Client: What surface does the binder cover on this target, the NYN domain-containing protein from Rhodococcus?

Consultant: Mainly a helical face mixing nonpolar and charged side chains, plus a neighboring loop and strand. The structures here are computed, so every effect on binding is a prediction rather than a measurement.

Client: These are the sequences, with a 92-residue minibinder as the first parent.

Target: MSEAQVAHRLRAAIVMDYQNIHLTAHDNFEAFGTPKHHSLIHPLAYARNVIDERNRRQRSGYPHADLVKMEVYRGQPVEEHEPKRYAYTQQELSRWTRDDRIDVIYRPLKYTIDRNSGVIRGIQEKGVDVLCALAVIRAVMNSNIDLVILATHDSDLDPCLEEAVQIGGTGTRVETTGWASSQIRTRQAPNVHGRKLWRTFLDEEAYRRCLDPDR

Starting binder: HFSSSSFYSDEDLIDFLDAVEDYVEDEDLSPEEMKAFLKLVRIILAALRGAGASDPEAIAEAVEKASKVEFPPPPDFIQSLLDIFRDFFRRR

Each mutant is compared with the parent, the best design so far, and all swaps are in the binder. What does tyrosine in place of Leu17 do?

Consultant: Predicted affinity falls sharply. In the parent, this leucine on the first helix rests against the target's Ile137, Arg138 and Met141. The mutant has no reliable pose, so it is only an inference that a bulky ring with a hydroxyl fits poorly there.

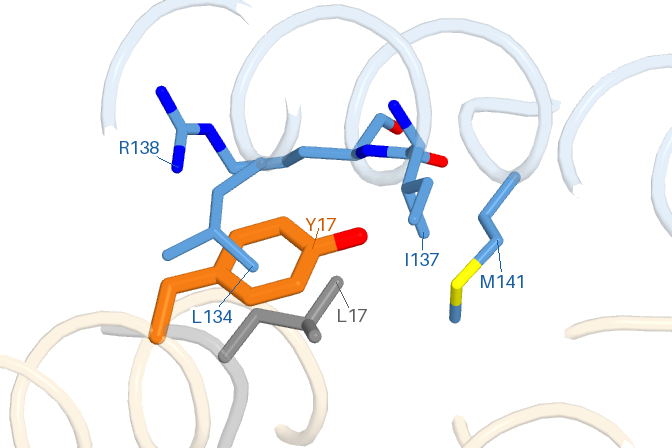
Tyrosine in place of Leu17 near target Ile137, Arg138 and Met141, with the old side chain gray, the new one orange and target residues blue. These views use one predicted model apiece and draw its polar contacts as dashes; the text follows the consensus of the predictions, so the two can differ.

Client: And leucine in place of Phe37, on the second helix?

Consultant: That is a predicted loss. The ring lies against the target's Leu134, whereas leucine only grazes target Val130. Binder Leu45 picks up target Ile167, but that apparently cannot replace the ring's reach.

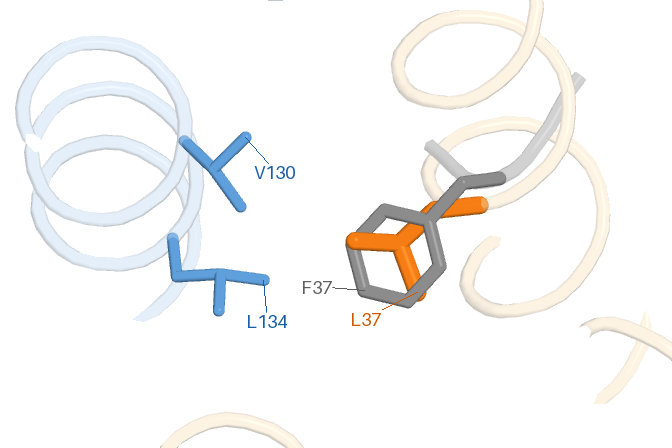
Leucine in place of Phe37, with target Val130 and Leu134.

Client: What about leucine in place of Glu21 with isoleucine in place of Arg49?

Consultant: The pair is predicted to be very damaging, and its placement is uncertain. Glu21 lies along the target's Leu131 and Leu134 and forms a salt bridge with its Arg138, which leucine cannot do. Arg49 makes little contact, but neither swap can be blamed alone.

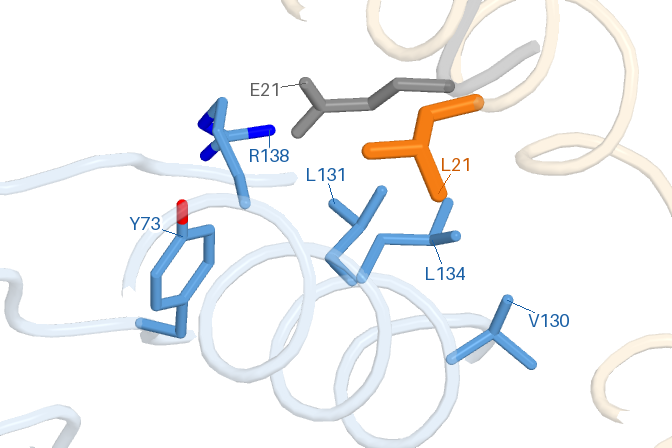
Leucine in place of Glu21, overlaid on the parent's pose near target Leu131, Leu134 and Arg138.

Client: Phenylalanine in place of Asp10, plus valine in place of Leu38?

Consultant: This mutant ranks far lower, with no dependable pose. Asp10 just brushes the target's Met141, while Leu38 fits against its Ala133, Pro159 and Cys160. Shorter valine may leave that patch unfilled, though the new ring could also be responsible.

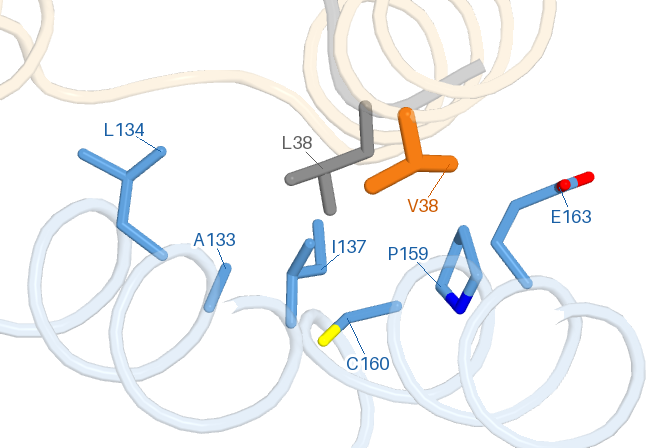
Valine in place of Leu38, with target Ala133, Pro159 and Cys160.

Client: How does methionine in place of Glu21 fare alone?

Consultant: Predicted affinity falls. Methionine keeps the target's Leu134 but loses its Leu131 and the Arg138 salt bridge. The binder also shifts, shedding packing at its own Ile14, Val20 and Glu25, which suggests that the glutamate helps hold the first helix in position.

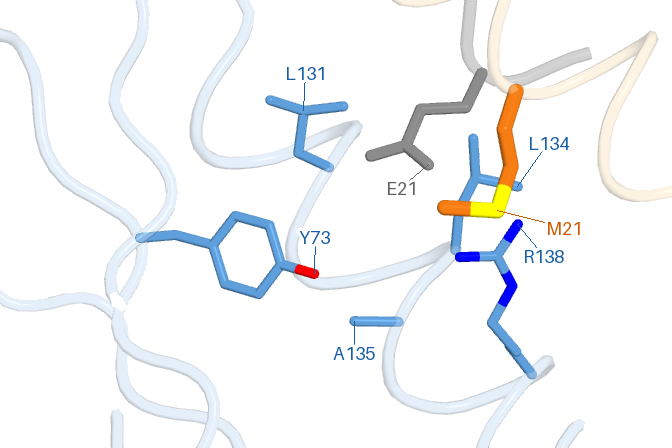
Methionine in place of Glu21, with target Leu131, Leu134 and Arg138.

Client: Take tyrosine in place of both Leu17 and Glu21, and asparagine in place of Arg42.

Consultant: A large predicted loss follows, without a credible pose. The swaps remove the charges that pair with the target's Arg138 and Glu163. Tyrosine at binder position 17 is already very damaging in the predictions by itself, so this says little about the other swaps.

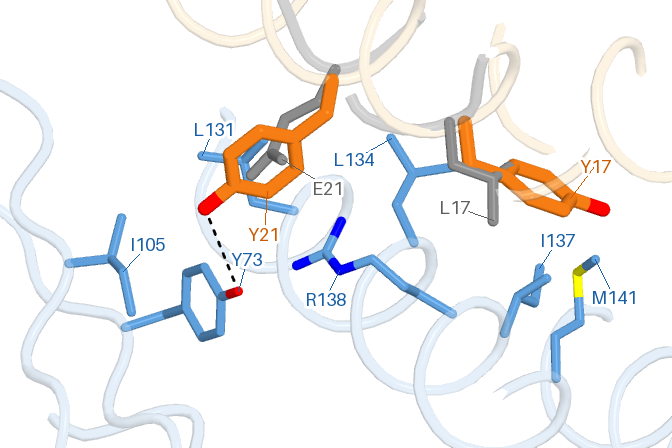
Tyrosines in place of Leu17 and Glu21, with target Leu131, Leu134, Ile137 and Arg138.

Client: Glutamate in place of Asp18, leucine in place of Lys35 and methionine in place of Phe37?

Consultant: The combination ranks lower. Glu18 finds no lasting partner, Leu35 leaves the target's Pro159, and Met37 meets target Val130 instead of Leu134. Several first-helix contacts also vanish. This fits a preference for the ring at binder position 37, without isolating it.

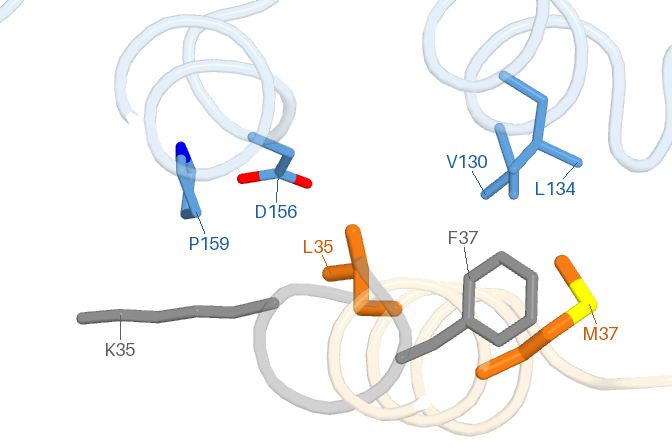
Methionine in place of Phe37 and leucine in place of Lys35, with target Val130, Leu134 and Pro159.

Client: Histidine in place of Glu27, isoleucine in place of Val41 and alanine in place of Arg42?

Consultant: Predicted affinity rises, and this becomes the parent. Arg42's links to the target's Glu163, Gln166 and Ile167 go, but Ala42 settles against its Pro159 and Cys160. Ile41 also reaches that cysteine, while loop residue His27 skims target Lys126. The pose shifts, and binder Glu21 gains a salt bridge to target Arg107. A small side chain may let the second helix sit closer, but the swaps share the credit.

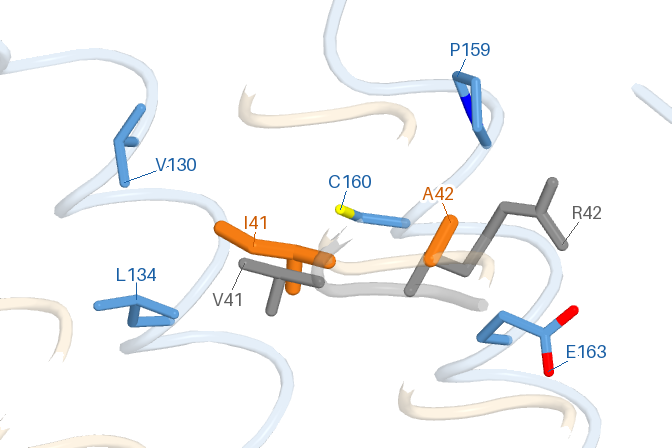
Alanine in place of Arg42 and isoleucine in place of Val41, with target Pro159, Cys160 and Glu163.

Client: From there, lysine in place of Phe2, tyrosine in place of Glu25 and aspartate in place of Leu38?

Consultant: Predicted affinity plunges, and no pose is trustworthy. In the parent, Phe2 touches the target's Ile167, Glu25 its Arg107, and Leu38 its Val130, Asp156 and Cys160. Putting an acid on a largely nonpolar patch beside another acid is one plausible cause.

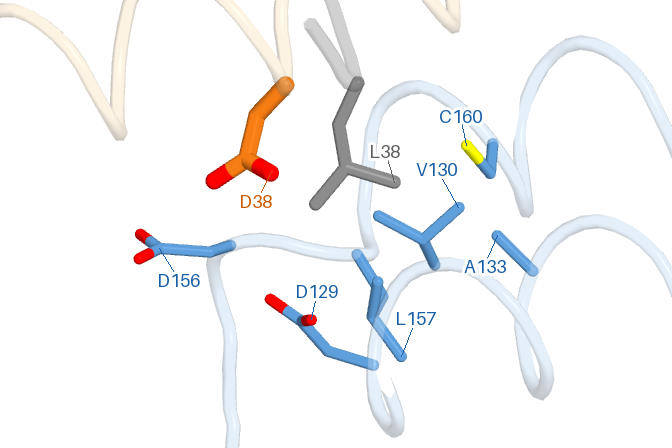
Aspartate in place of Leu38, with target Val130, Asp156 and Cys160.

Client: Lysine in place of His27, with arginine in place of Ala46?

Consultant: Together they are predicted to be damaging. Lys27, like histidine, hardly meets the target's Lys126. Arg46 makes a salt bridge with target Glu163, but the binder moves and its Val20 and Val24 lose packing. A new ion pair need not pay for rearrangement elsewhere.

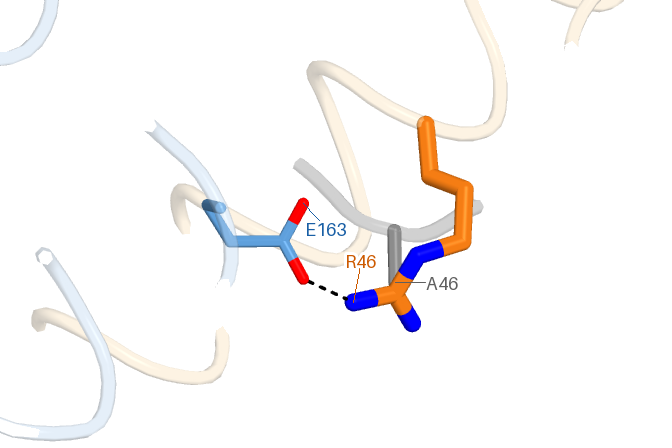
Arginine in place of Ala46, with target Glu163.

Client: Phenylalanine in place of Leu13 and aspartate in place of Glu21?

Consultant: The predicted loss is large. Phe13 keeps the target's Met141 and adds its Ile137. Asp21 still pairs with target Arg138 but no longer with Arg107. The shorter acid may be unable to span both arginines, or the ring may crowd its site.

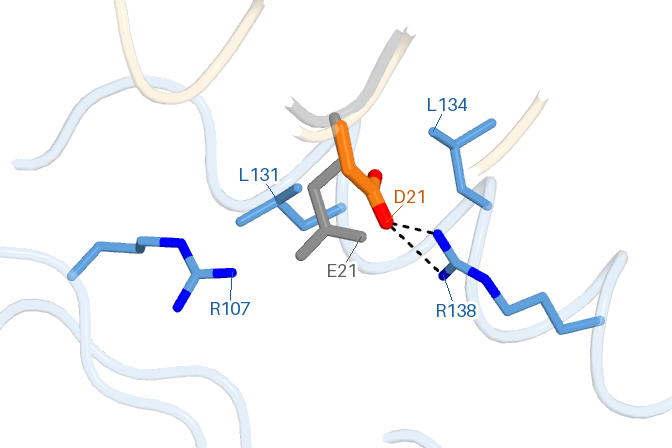
Aspartate in place of Glu21, with target Arg107, Leu131 and Arg138.

Client: Proline in place of Glu21, together with glutamate in place of Arg49?

Consultant: That ranks far below the parent and cannot be placed with confidence. Proline removes the charge that meets the target's Arg107 and Arg138, and may distort the helix. Arg49 pairs with target Glu163 in this parent, so an acid there would probably be repelled.

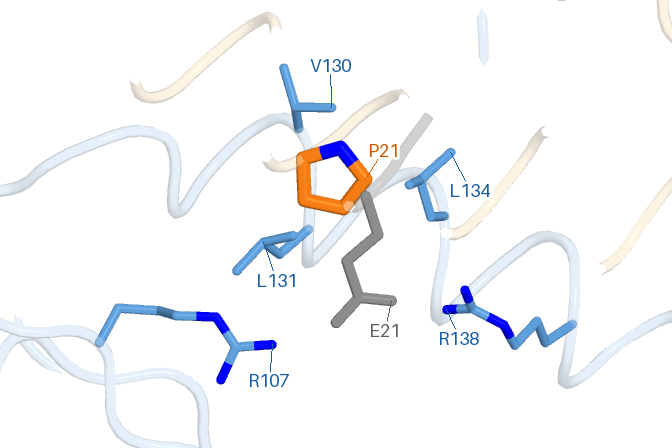
Proline in place of Glu21, overlaid on the parent's pose near target Arg107 and Arg138.

Client: Valine in place of Phe2, methionine in place of Leu17 and alanine in place of Val20?

Consultant: Predicted affinity falls steeply. Val2 loses the target's Ile167, Met17 trades its Arg138 for Leu134 while keeping Ile137, and Ala20 scarcely reaches that leucine. Thinner nonpolar coverage is a reasonable explanation.

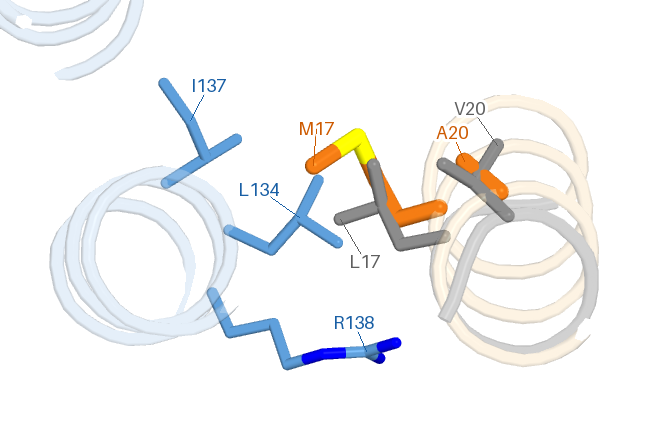
Methionine in place of Leu17 and alanine in place of Val20, with target Leu134, Ile137 and Arg138.

Client: Histidine in place of Phe2, isoleucine in place of Met34 and phenylalanine in place of Leu45?

Consultant: They bring a heavy predicted loss. His2 moves from the target's Ile167 to Gly168, Ile34 keeps its Val130 but loses Gly127, and Phe45 adds target Ile167. Binder Glu21 also loses its bridge to target Arg107. These contacts do not readily explain so large a drop.

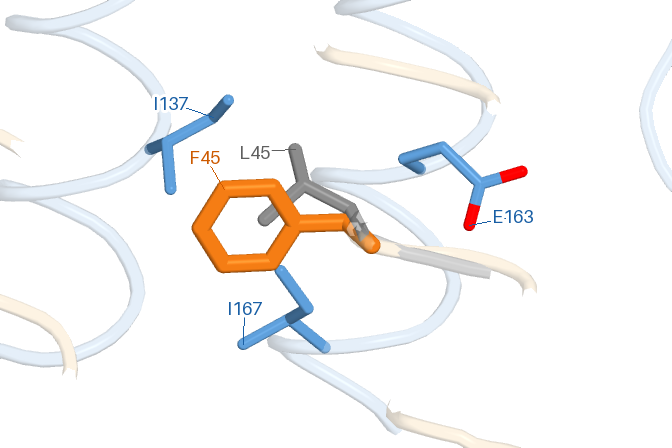
Phenylalanine in place of Leu45, with target Ile137, Glu163 and Ile167.

Client: Glutamine in place of Phe2, valine in place of Glu21 and isoleucine in place of Leu45?

Consultant: The set is predicted to be tolerated, ranking about level, and the parent stays. The binder sits differently: Gln2 has no stable contact, Val21 lies against the target's Arg107, Gly127, Val130 and Leu131, and Ile45 moves to its Arg138 and Met141. Glu21's salt bridges thus seem dispensable in another pose.

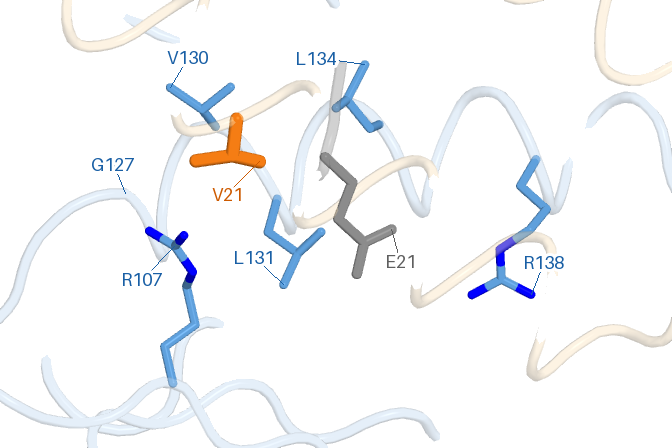
Valine in place of Glu21, with target Arg107, Gly127, Val130 and Leu131.

Client: Tryptophan in place of Leu13 and proline in place of Ala46?

Consultant: This pair ranks much lower, with no convincing pose. Tryptophan may be too bulky where leucine meets the target's Met141. Proline, replacing an alanine that grazes target Glu163, could equally disrupt the second helix.

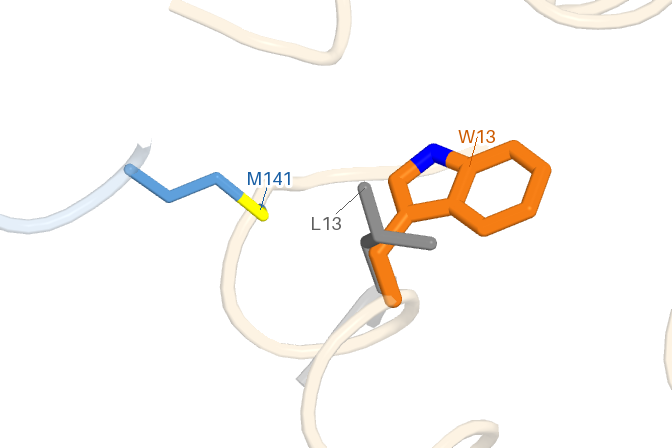
Tryptophan in place of Leu13, with target Met141.

Client: And simply valine in place of Leu13?

Consultant: It is predicted to be advantageous and becomes the parent. Both side chains touch the target's Met141, so the contacts do not explain the gain. A compact residue may fit more easily, consistent with the large predicted losses in both mutants carrying a ring here.

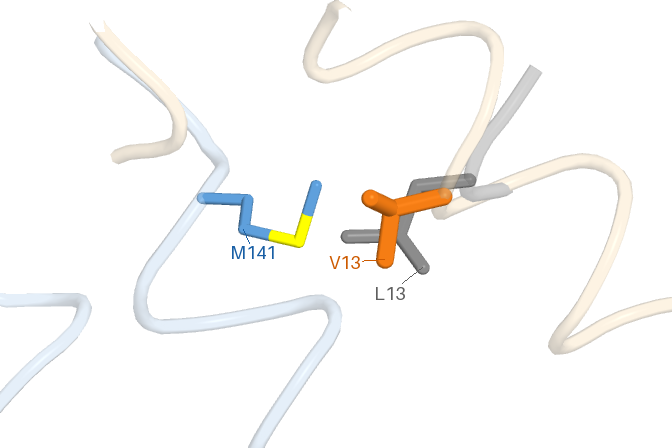
Valine in place of Leu13, with target Met141.

Client: What about aspartate in place of Glu25 and arginine in place of Met34?

Consultant: That is a predicted gain, and both swaps are kept. Asp25 retains the salt bridge to the target's Arg107 and adds a backbone hydrogen bond with its Lys126. Arg34 gives up target Gly127 but stays against Val130 and pairs with Asp129. Arginine's long stem and charged tip seem suited to that mixed site, although either swap could drive the gain.

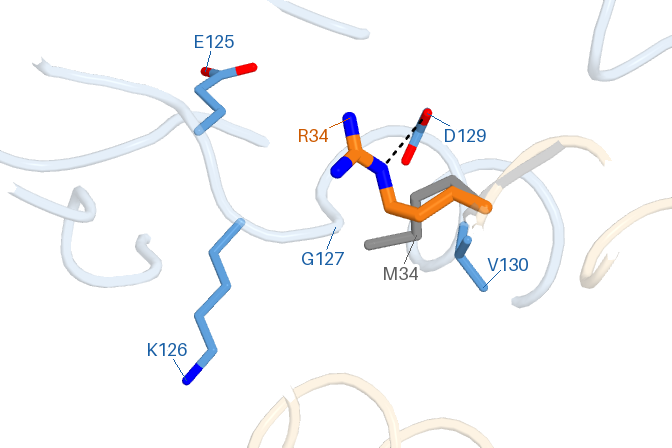
Arginine in place of Met34, with target Gly127, Asp129 and Val130.

Client: Which design is best overall?

Consultant: That last mutant, which ranks far above the start and has a confidently predicted interface. It carries Val13, Asp25, His27, Arg34, Ile41 and Ala42.

Final binder: HFSSSSFYSDEDVIDFLDAVEDYVDDHDLSPEERKAFLKLIAIILAALRGAGASDPEAIAEAVEKASKVEFPPPPDFIQSLLDIFRDFFRRR

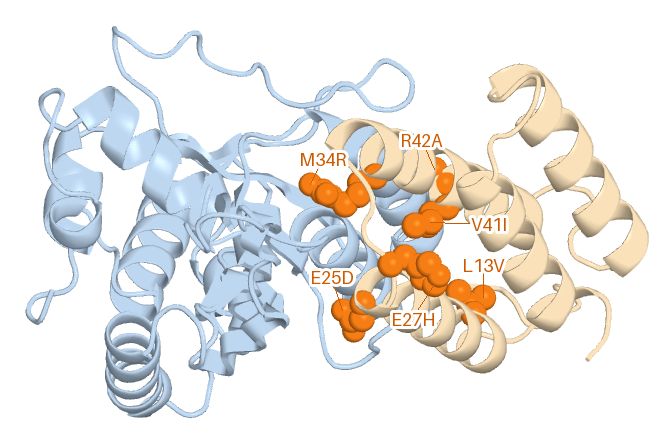
The final complex, with the target pale blue, the binder pale orange and side chains that differ from the start as orange spheres.

Client: So what does this target want from a binder?

Consultant: The predictions favor a closely fitted nonpolar center. On the binder's first helix, compact Val13 meets the target's Met141, Leu17 its Ile137 and Val20 its Leu134. On the second, Leu38, Ile41 and small Ala42 gather around target Cys160, and Leu45 meets target Ile137. Binder Phe37 is preferred to leucine, although it is not a main contact in the final model.

Around that center, the predictions favor complementary charges: binder Glu21 between the target's Arg107 and Arg138, Asp25 at target Arg107, Arg34 at target Asp129 and Arg49 at target Glu163.

They argue against tyrosine at binder position 17 and methionine at 21. More tentatively, since these come with other swaps, they disfavor rings at 13, a shorter or acidic residue at 38, and prolines within either helix.